The target is a DUF2190 family protein, possibly a single domain of it, and the surface the binder covers is made of beta strands, adjoining loops and a stretch of helix. The binder is a 64-residue minibinder. Every structure here is computed, and each mutation's effect is inferred from a prediction of the interface rather than measured.

Target sequence: MATRETFTAGQVLTAAEMTNVATAMVAINAQTGTTYTTVLSDDGKLVTCDNASAIALTIPPNSSVAYGIGTQINIMQLGAGTVTITAGAGVTLRSDGSKLKTNAQYAVATCCKIATDTWVVVGNLKA

Starting binder: SEQRVLSLDASNLSDRETVEKVRELLRENGLDPEEIVSMRAFEVRGRKFLMITFTKDVVVVFLN

Predicted structure:
Amino acid sequence: MATRETFTAGQVLTAAEMTNVATAMVAINAQTGTTYTTVLSDDGKLVTCDNASAIALTIPPNSSVAYGIGTQINIMQLGAGTVTITAGAGVTLRSDGSKLKTNAQYAVATCCKIATDTWVVVGNLKA
Amino acid sequence: SEQRVLSLDASNLSDRETVEKVRELLRENGLDPEEIVSMRAFEVRGRKFLMITFTKDVVVVFLN
Repeated sequence: MATRETFTAGQVLTAAEMTNVATAMVAINAQTGTTYTTVLSDDGKLVTCDNASAIALTIPPNSSVAYGIGTQINIMQLGAGTVTITAGAGVTLRSDGSKLKTNAQYAVATCCKIATDTWVVVGNLKA
Repeated sequence: SEQRVLSLDASNLSDRETVEKVRELLRENGLDPEEIVSMRAFEVRGRKFLMITFTKDVVVVFLN
């Protein structure tokens, strides 16, 4: 039944089923500067931000980069520098508690486009 | 603020054991593995990671 699944006790997953989960790869865009504005090809990628100093990562307006609704861009603080997810001109960023900075080294956040110039940001964030 | 960067020593684990240990680790940290939307692997600086996406959260697990 497609809406509710019942699993047998002691069910064994095959090596292939577990490998499929463990080997699903995300493409990386490695950035090392203190500023970066995301581009169209960042859709579905992990942007790693590797700098010891604070990093401003900007989500541009639809007029500059016309991402499709539902676009997801993943951001990782790879270095010691905190990444601030920054709204380009005319962009609204929404997040729980208005938190838009990565919380610690290796923190990841996801930016999801929900309207023409509105994105939701979720993940390991601080104010 | 909550820590969402976790680690697991998987050096002596099969892929199946690794997935099960990851699920336990998530539960220990207040995350429901039944709410996982996606799990993606990546490697940076010679280390393997899992990026685990939930509806309202993203968590990284370091794998040894």

All mutations are in the binder, and each variant is built on and compared with the best design so far. That is initially the starting binder, which has no reliably predicted position on the target, so its contacts are unknown.

Q: How would Phe49Tyr/Phe62Ile, in the binder's third and fourth strands, change the interaction with the target?

A: It is predicted to weaken it. One ring gains a hydroxyl and the other becomes a branched aliphatic group, but the binder remains unplaced, so no contact explains the loss.

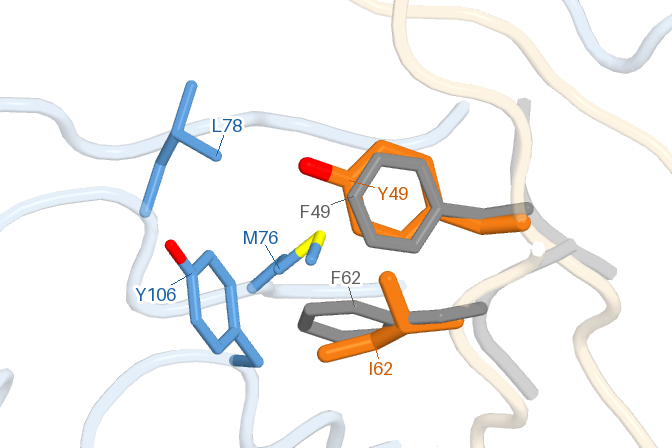
Phe49Tyr/Phe62Ile near target Met76, Leu78 and Tyr106, with old side chains in gray, new ones in orange and target residues in blue. Throughout, dashed lines are the polar contacts of just the one model drawn; the text counts only contacts that most of the models share.

Q: Could Ala41Val/Val44Ala, which shifts bulk along the second strand, cost the binder some of its grip?

A: Yes, the predicted grip loosens. With the position still uncertain, the cause is unclear.

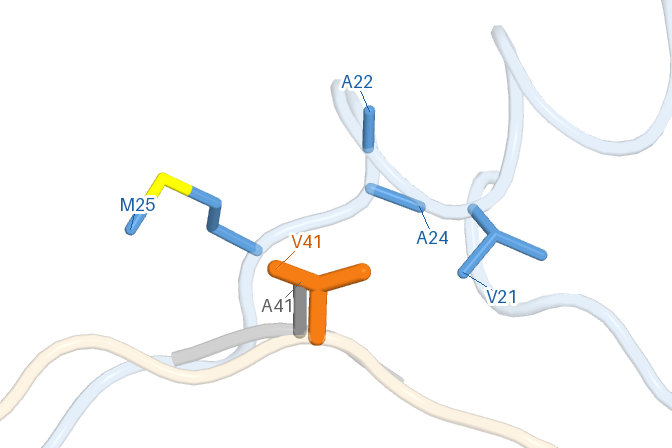
Ala41Val near target Val21, Ala24 and Met25.

Q: Is Gln3Thr/Val60Phe, in the N-terminal loop and fourth strand, worth synthesizing for tighter binding?

A: No, it is expected to bind worse. The shorter polar residue and larger hydrophobic one yield no dependable complex to interpret.

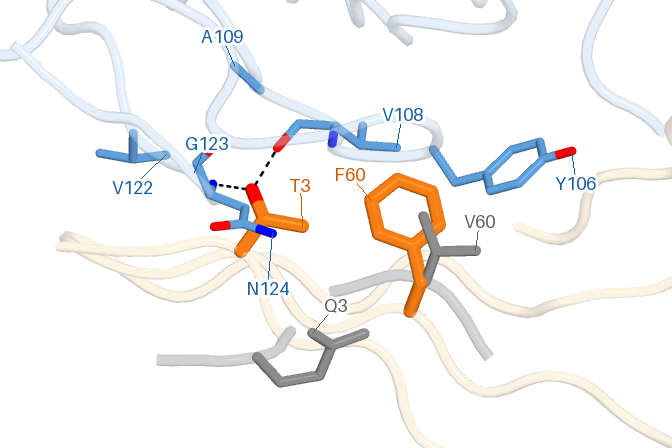
Gln3Thr/Val60Phe near target Tyr106, Val108 and Asn124.

Q: Is Arg40Tyr/Phe42Val, in the second strand, expected to keep, gain or lose binding?

A: It is likely to lose binding. A positive charge goes and a ring moves two places, though the binder's placement is again too doubtful to say which matters.

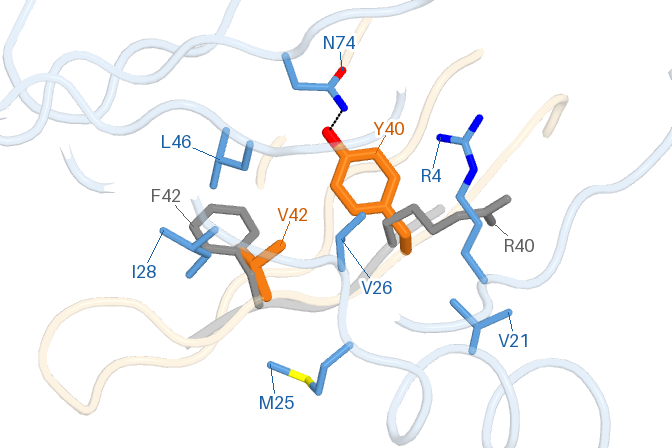
Arg40Tyr/Phe42Val near target Met25, Val26 and Ile28.

Q: How would Ala41Pro/Met51Leu, in the second and third strands, change the interaction?

A: It is predicted to strengthen it, and the binder now takes a definite position. Pro41 rests against target Ala24 and Met25 and forms a backbone hydrogen bond with target Val26, while Leu51 meets target Asn74 and Val108. Proline restricts the backbone and leucine is less flexible than methionine, so either might help the surfaces fit. Both are carried forward.

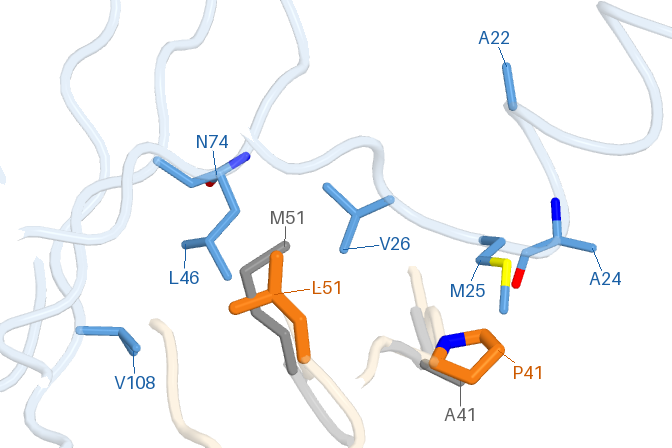
Ala41Pro/Met51Leu near target Ala24, Met25, Val26, Asn74 and Val108.

Q: Binder loop residue Arg45 forms a salt bridge with target Asp50 and lies against target Leu78, while Lys56, in another loop, grazes target Val122. Could Arg45Glu/Lys56Leu cost some grip?

A: Yes, the modelled grip loosens, and the position becomes uncertain again. Glutamate would replace an attraction to target Asp50 with repulsion, a plausible cause, although Lys56Leu may contribute.

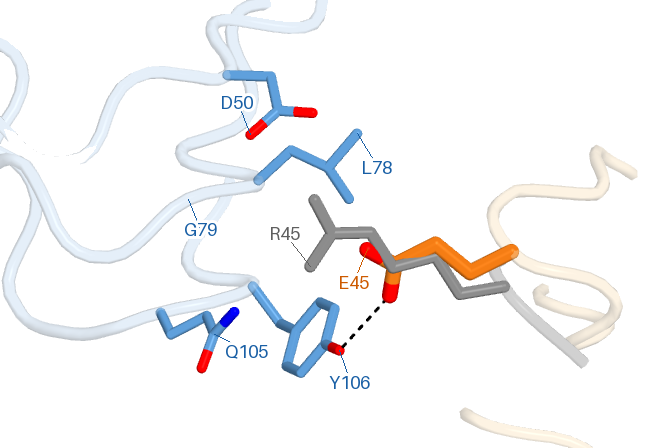
Arg45Glu near target Asp50 and Leu78.

Q: Binder Gln3 leans on target Ala104, and Val59, in the fourth strand, only brushes target Val108. Is Gln3His/Val59Asn worth synthesizing?

A: No, it is predicted to bind far worse, with no settled placement. Such light contacts hardly explain this. Asparagine suits strands less well than valine, so the binder's own fold may suffer.

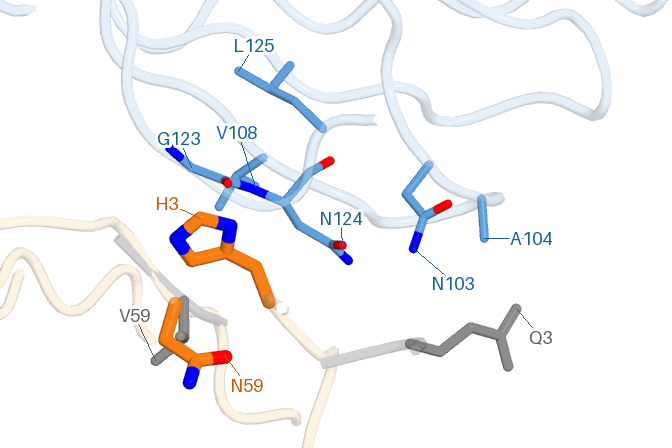
Gln3His/Val59Asn near target Ala104, Val108 and Asn124.

Q: Binder Arg40 hydrogen bonds to the backbone of target Met25 and touches target Val26, and Val60 contacts target Val108. Should we expect Arg40Thr/Val60Ile to keep, gain or lose binding?

A: It is likely to lose a great deal, and no clear complex emerges. Threonine lacks arginine's reach, and isoleucine may crowd the target's strand. Either could be responsible.

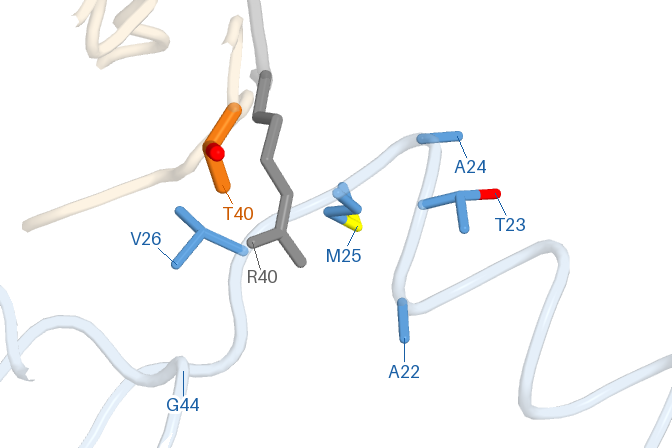
Arg40Thr near target Ala24, Met25 and Val26.

Q: Binder Phe42 nestles among target Val26, Ile28, Leu46 and Met76. How would Phe42Tyr change the interaction?

A: It is predicted to weaken it greatly, leaving the binder without a reliable position. The only addition is a hydroxyl, which suggests that this hydrophobic patch has neither room nor a hydrogen-bonding partner for it.

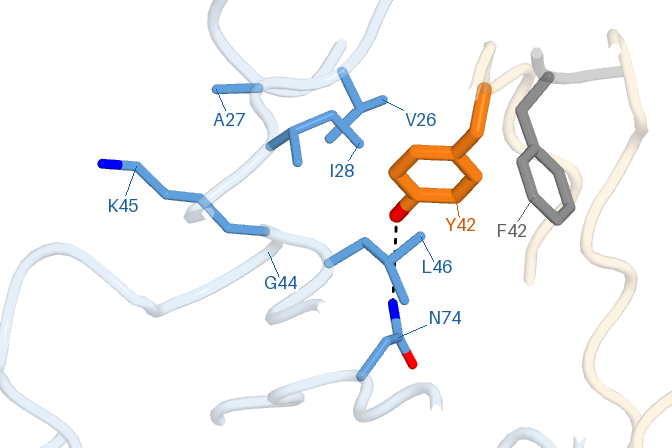
Phe42Tyr near target Val26, Ile28 and Leu46.

Q: Binder Pro41 touches target Ala24 and Met25 and bonds to target Val26, and Val44 lies against target Leu78. Could Pro41Glu/Val44Ile cost some grip?

A: Yes, the predicted grip loosens sharply and the arrangement becomes doubtful. Glutamate would bring charge and flexibility to a nonpolar contact, though the larger isoleucine may also fit poorly.

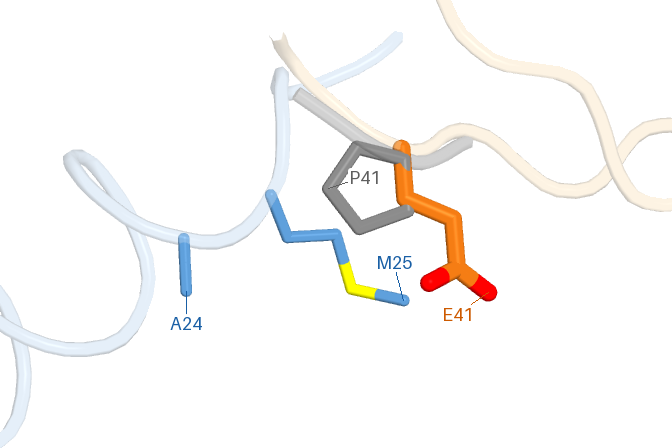
Pro41Glu near target Ala24 and Met25.

Q: Binder Glu2, in the N-terminal loop, skims target Asn103 and Asn124, and Glu43, in the second strand, skims target Ile28. Is Glu2Arg/Glu43Pro worth synthesizing?

A: No, it is expected to bind much worse and cannot be placed with confidence. Those faint contacts explain little. Proline lacks a backbone NH and might distort the strand beside binder Phe42, but the charge reversal is not ruled out.

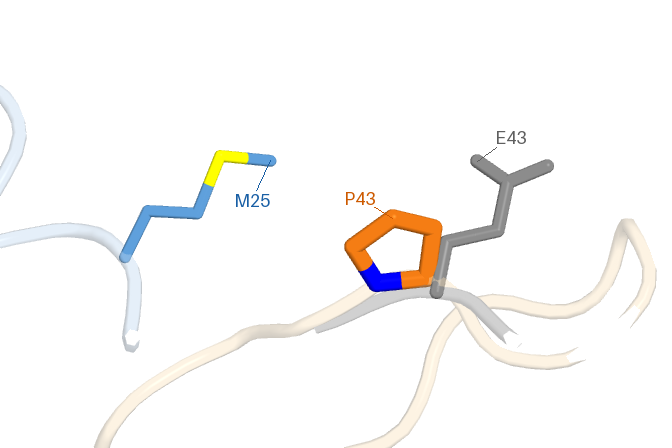
Glu43Pro near target Met25.

Q: Binder Pro41 sits against target Ala24 and Met25, and Arg47, in the third strand, hydrogen bonds to target Tyr106. Is Pro41Leu/Arg47Met expected to keep, gain or lose binding?

A: It is likely to lose heavily, with no trustworthy placement. Leucine is nonpolar but lacks proline's compact ring, and methionine cannot donate arginine's hydrogen bond. The two effects cannot be separated.

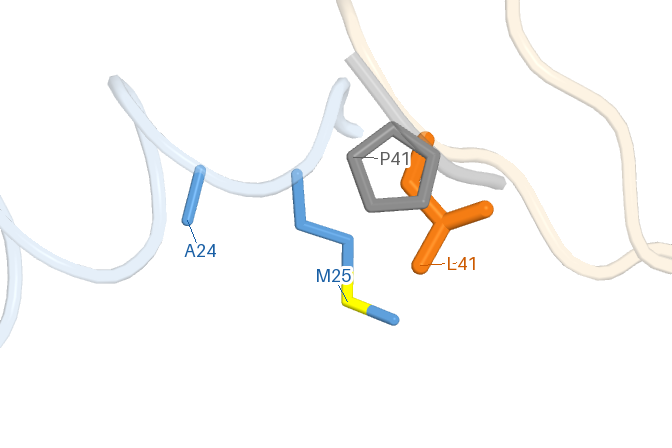
Pro41Leu near target Ala24 and Met25.

Q: Binder Phe42 occupies the patch around target Leu46, and Arg45 pairs with target Asp50. How would Phe42Ile/Arg45Leu change the interaction?

A: It is predicted to weaken it severely, and the binder's position is lost. Isoleucine may cover the patch less fully than a flat ring, and leucine cannot form a salt bridge. Hydrophobicity alone does not seem enough for this pair.

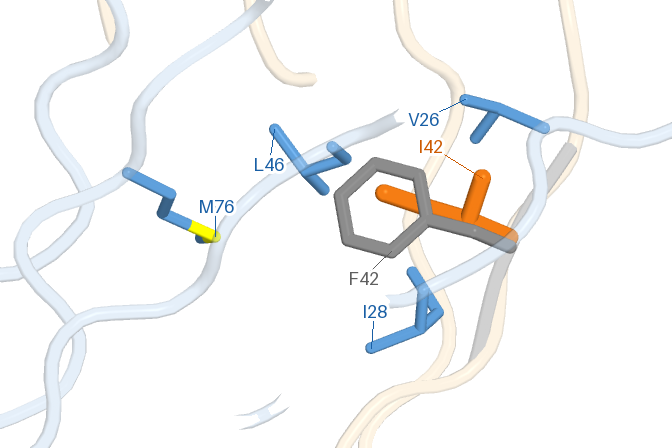
Phe42Ile near target Val26, Ile28, Leu46 and Met76.

Q: Binder Arg4, in the N-terminal loop, hydrogen bonds to the backbone of target Gly123 and presses against target Asn124. Could Arg4Gly cost some grip?

A: No, the predicted grip tightens. Gly4 only grazes target Asn124, but binder Arg45 gains a hydrogen bond to the backbone of target Leu78 and binder Val58 settles against target Val122. Binder Arg40 loses its bond to target Met25. Removing a long side chain may let the rest of the binder seat better, and Gly4 is carried forward.

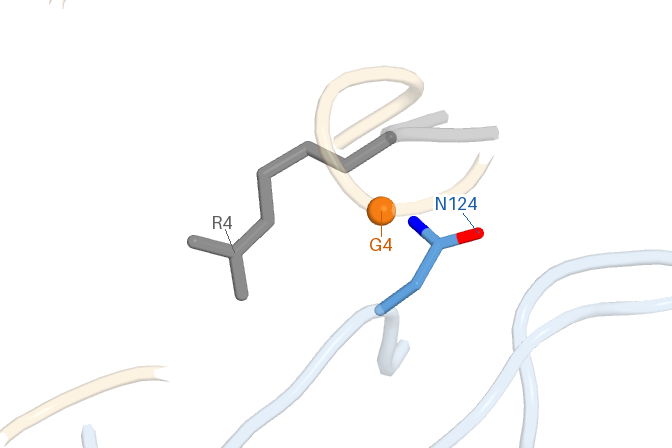
Arg4Gly beside target Asn124.

Q: Binder loop residue Val5 rests on target Tyr106, and Val60 on target Val108. Is Val5Ser/Val60Ser worth synthesizing?

A: Yes, it is predicted to bind better, and the binder shifts. Ser5 lightly touches target Gln105 and Tyr106, while Ser60 keeps the contact with target Val108 and hydrogen bonds to the backbone of target Tyr106. Binder Gly4 now bonds through its backbone to target Gln105 and Asn124, and binder Arg47 lies against target Tyr106. Smaller, polar side chains may allow a closer approach to the target's backbone. Both serines are carried forward, their separate contributions unknown.

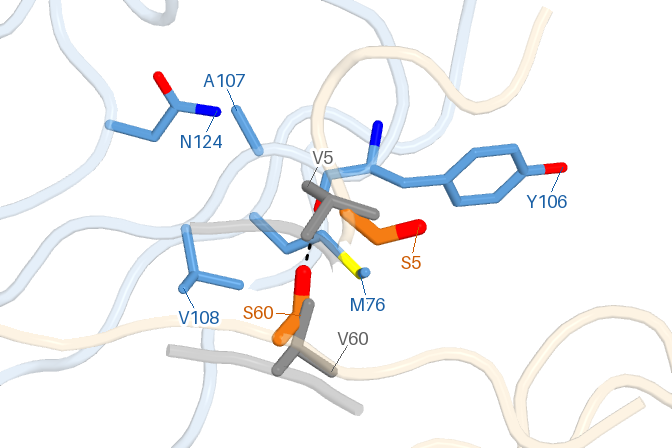
Val5Ser/Val60Ser near target Tyr106, Val108 and Asn124.

Q: Binder Val58, in the fourth strand, contacts target Val108, Ala109 and Val122. Should we expect Val58Ser to keep, gain or lose binding?

A: It is likely to keep it. The binder shifts and Ser58 hydrogen bonds to target Thr110, perhaps offsetting the lost hydrophobic contact. With no clear gain, Val58 stays.

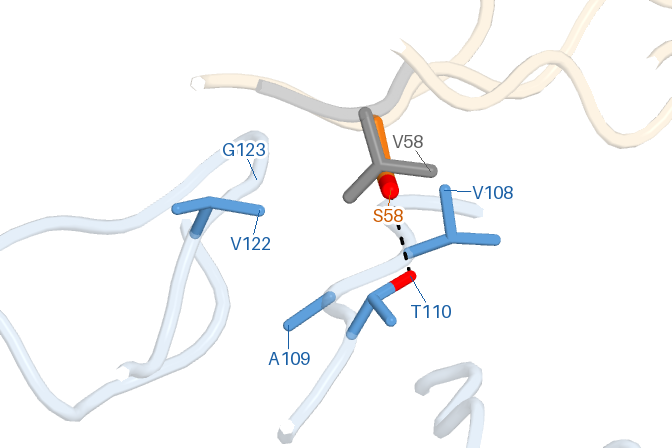
Val58Ser near target Val108, Thr110 and Val122.

Q: Binder Ser5 brushes target Gln105 and Tyr106, and Val58 still meets target Val108, Ala109 and Val122. How would Ser5Val/Val58Thr change the interaction?

A: It is predicted to weaken it greatly. Val5 rests on target Tyr106, and Thr58 touches target Val108 and bonds to target Thr110. However, the binder moves, losing the backbone bond from its Gly4 to target Gln105 and the contact of its Leu51 with target Val26. Since serine is tolerated at position 58, suspicion falls on Val5, though threonine is not tested alone.

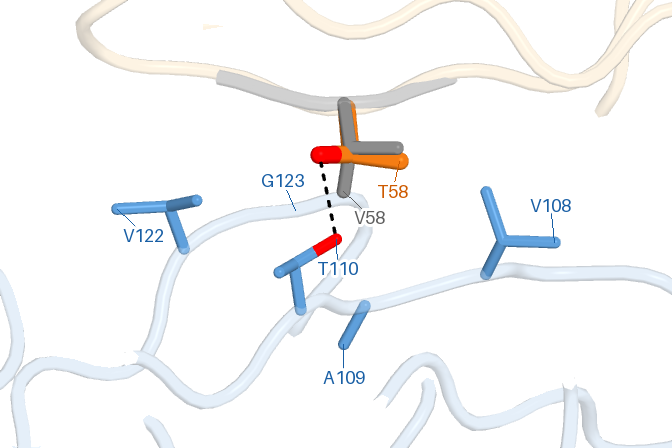
Val58Thr near target Val108, Thr110 and Val122.

Q: Binder Lys48, in the third strand, makes no lasting contact with the target. Could Lys48Arg cost some grip?

A: No, the predicted grip stays about the same. Arginine preserves the charge and also finds no steady partner, which probably explains the indifference. Lys48 stays.

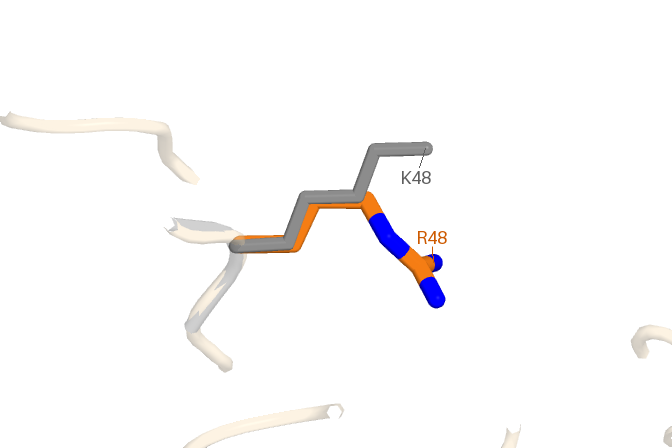
Lys48Arg, with no target residue close enough to be drawn.

Q: Binder Met39 and Thr53, in the second and third strands, have no consistent target contacts. Is Met39Val/Thr53Arg worth synthesizing?

A: Probably not, as predicted binding looks unchanged. The binder shifts, with Val39 grazing target Met18, Val21 and Ala22, and Arg53 grazing target Gln72, Thr110 and Cys112. These contacts seem too slight to help, and neither mutation is kept.

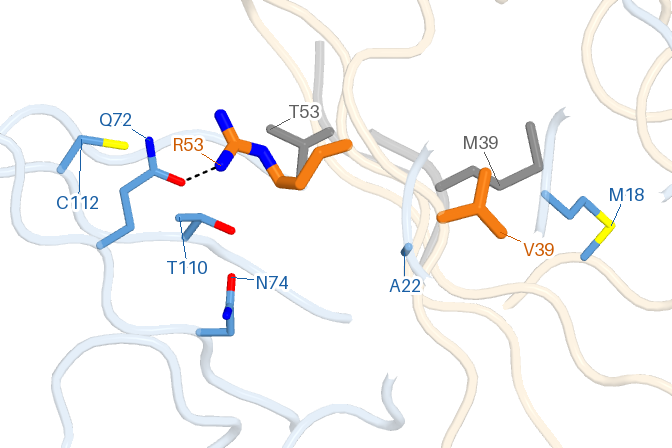
Met39Val/Thr53Arg near target Met18, Ala22, Gln72 and Thr110.

The best design overall carries Arg4Gly/Val5Ser/Ala41Pro/Met51Leu/Val60Ser. It has a confidently modelled interface and is predicted to bind far better than the start.

Final binder: SEQGSLSLDASNLSDRETVEKVRELLRENGLDPEEIVSMRPFEVRGRKFLLITFTKDVVSVFLN

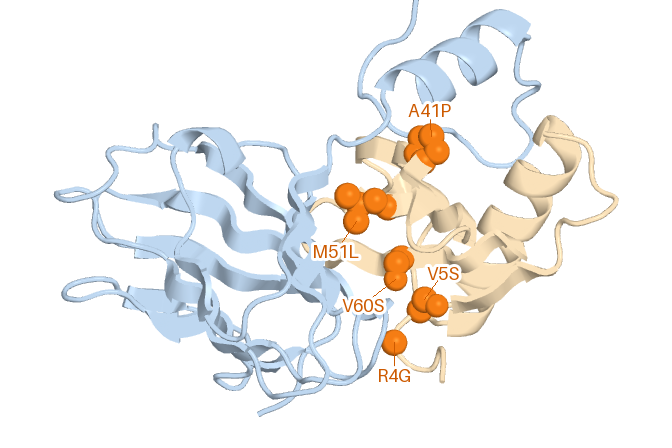
The whole final complex, with the target in pale blue, the binder in pale orange and side chains that differ from the start as orange spheres.

Against this target, the predictions favor a hydrophobic core of contacts edged by hydrogen bonds. Binder position 42 wants phenylalanine on target Val26, Ile28, Leu46 and Met76, with compact Pro41 beside it against target Val21 and Met25. Binder Val44 covers target Leu78, Phe49 meets target Met76 and Tyr106, and Leu51 meets target Val26, Asn74 and Val108. Position 58 accepts valine or serine.

Around that core, the predictions favor long, positive side chains on the binder: Arg45 for target Asp50, Arg40 for the backbone of target Ala24, Met25 and Gly44, and Arg47 against target Tyr106. Near target Gln105, Tyr106 and Asn124 they favor small residues, the binder's Gly4, Ser5 and Ser60, which appear to make room for bonds to backbone atoms.

The clearest things to avoid in the binder are a hydroxyl on the ring at 42 and arginine in place of Gly4. Replacing Pro41 or the three interface arginines, adding bulk at 5 or 60, and introducing Pro43 or Asn59 also look unfavorable, though that evidence comes only from paired mutations.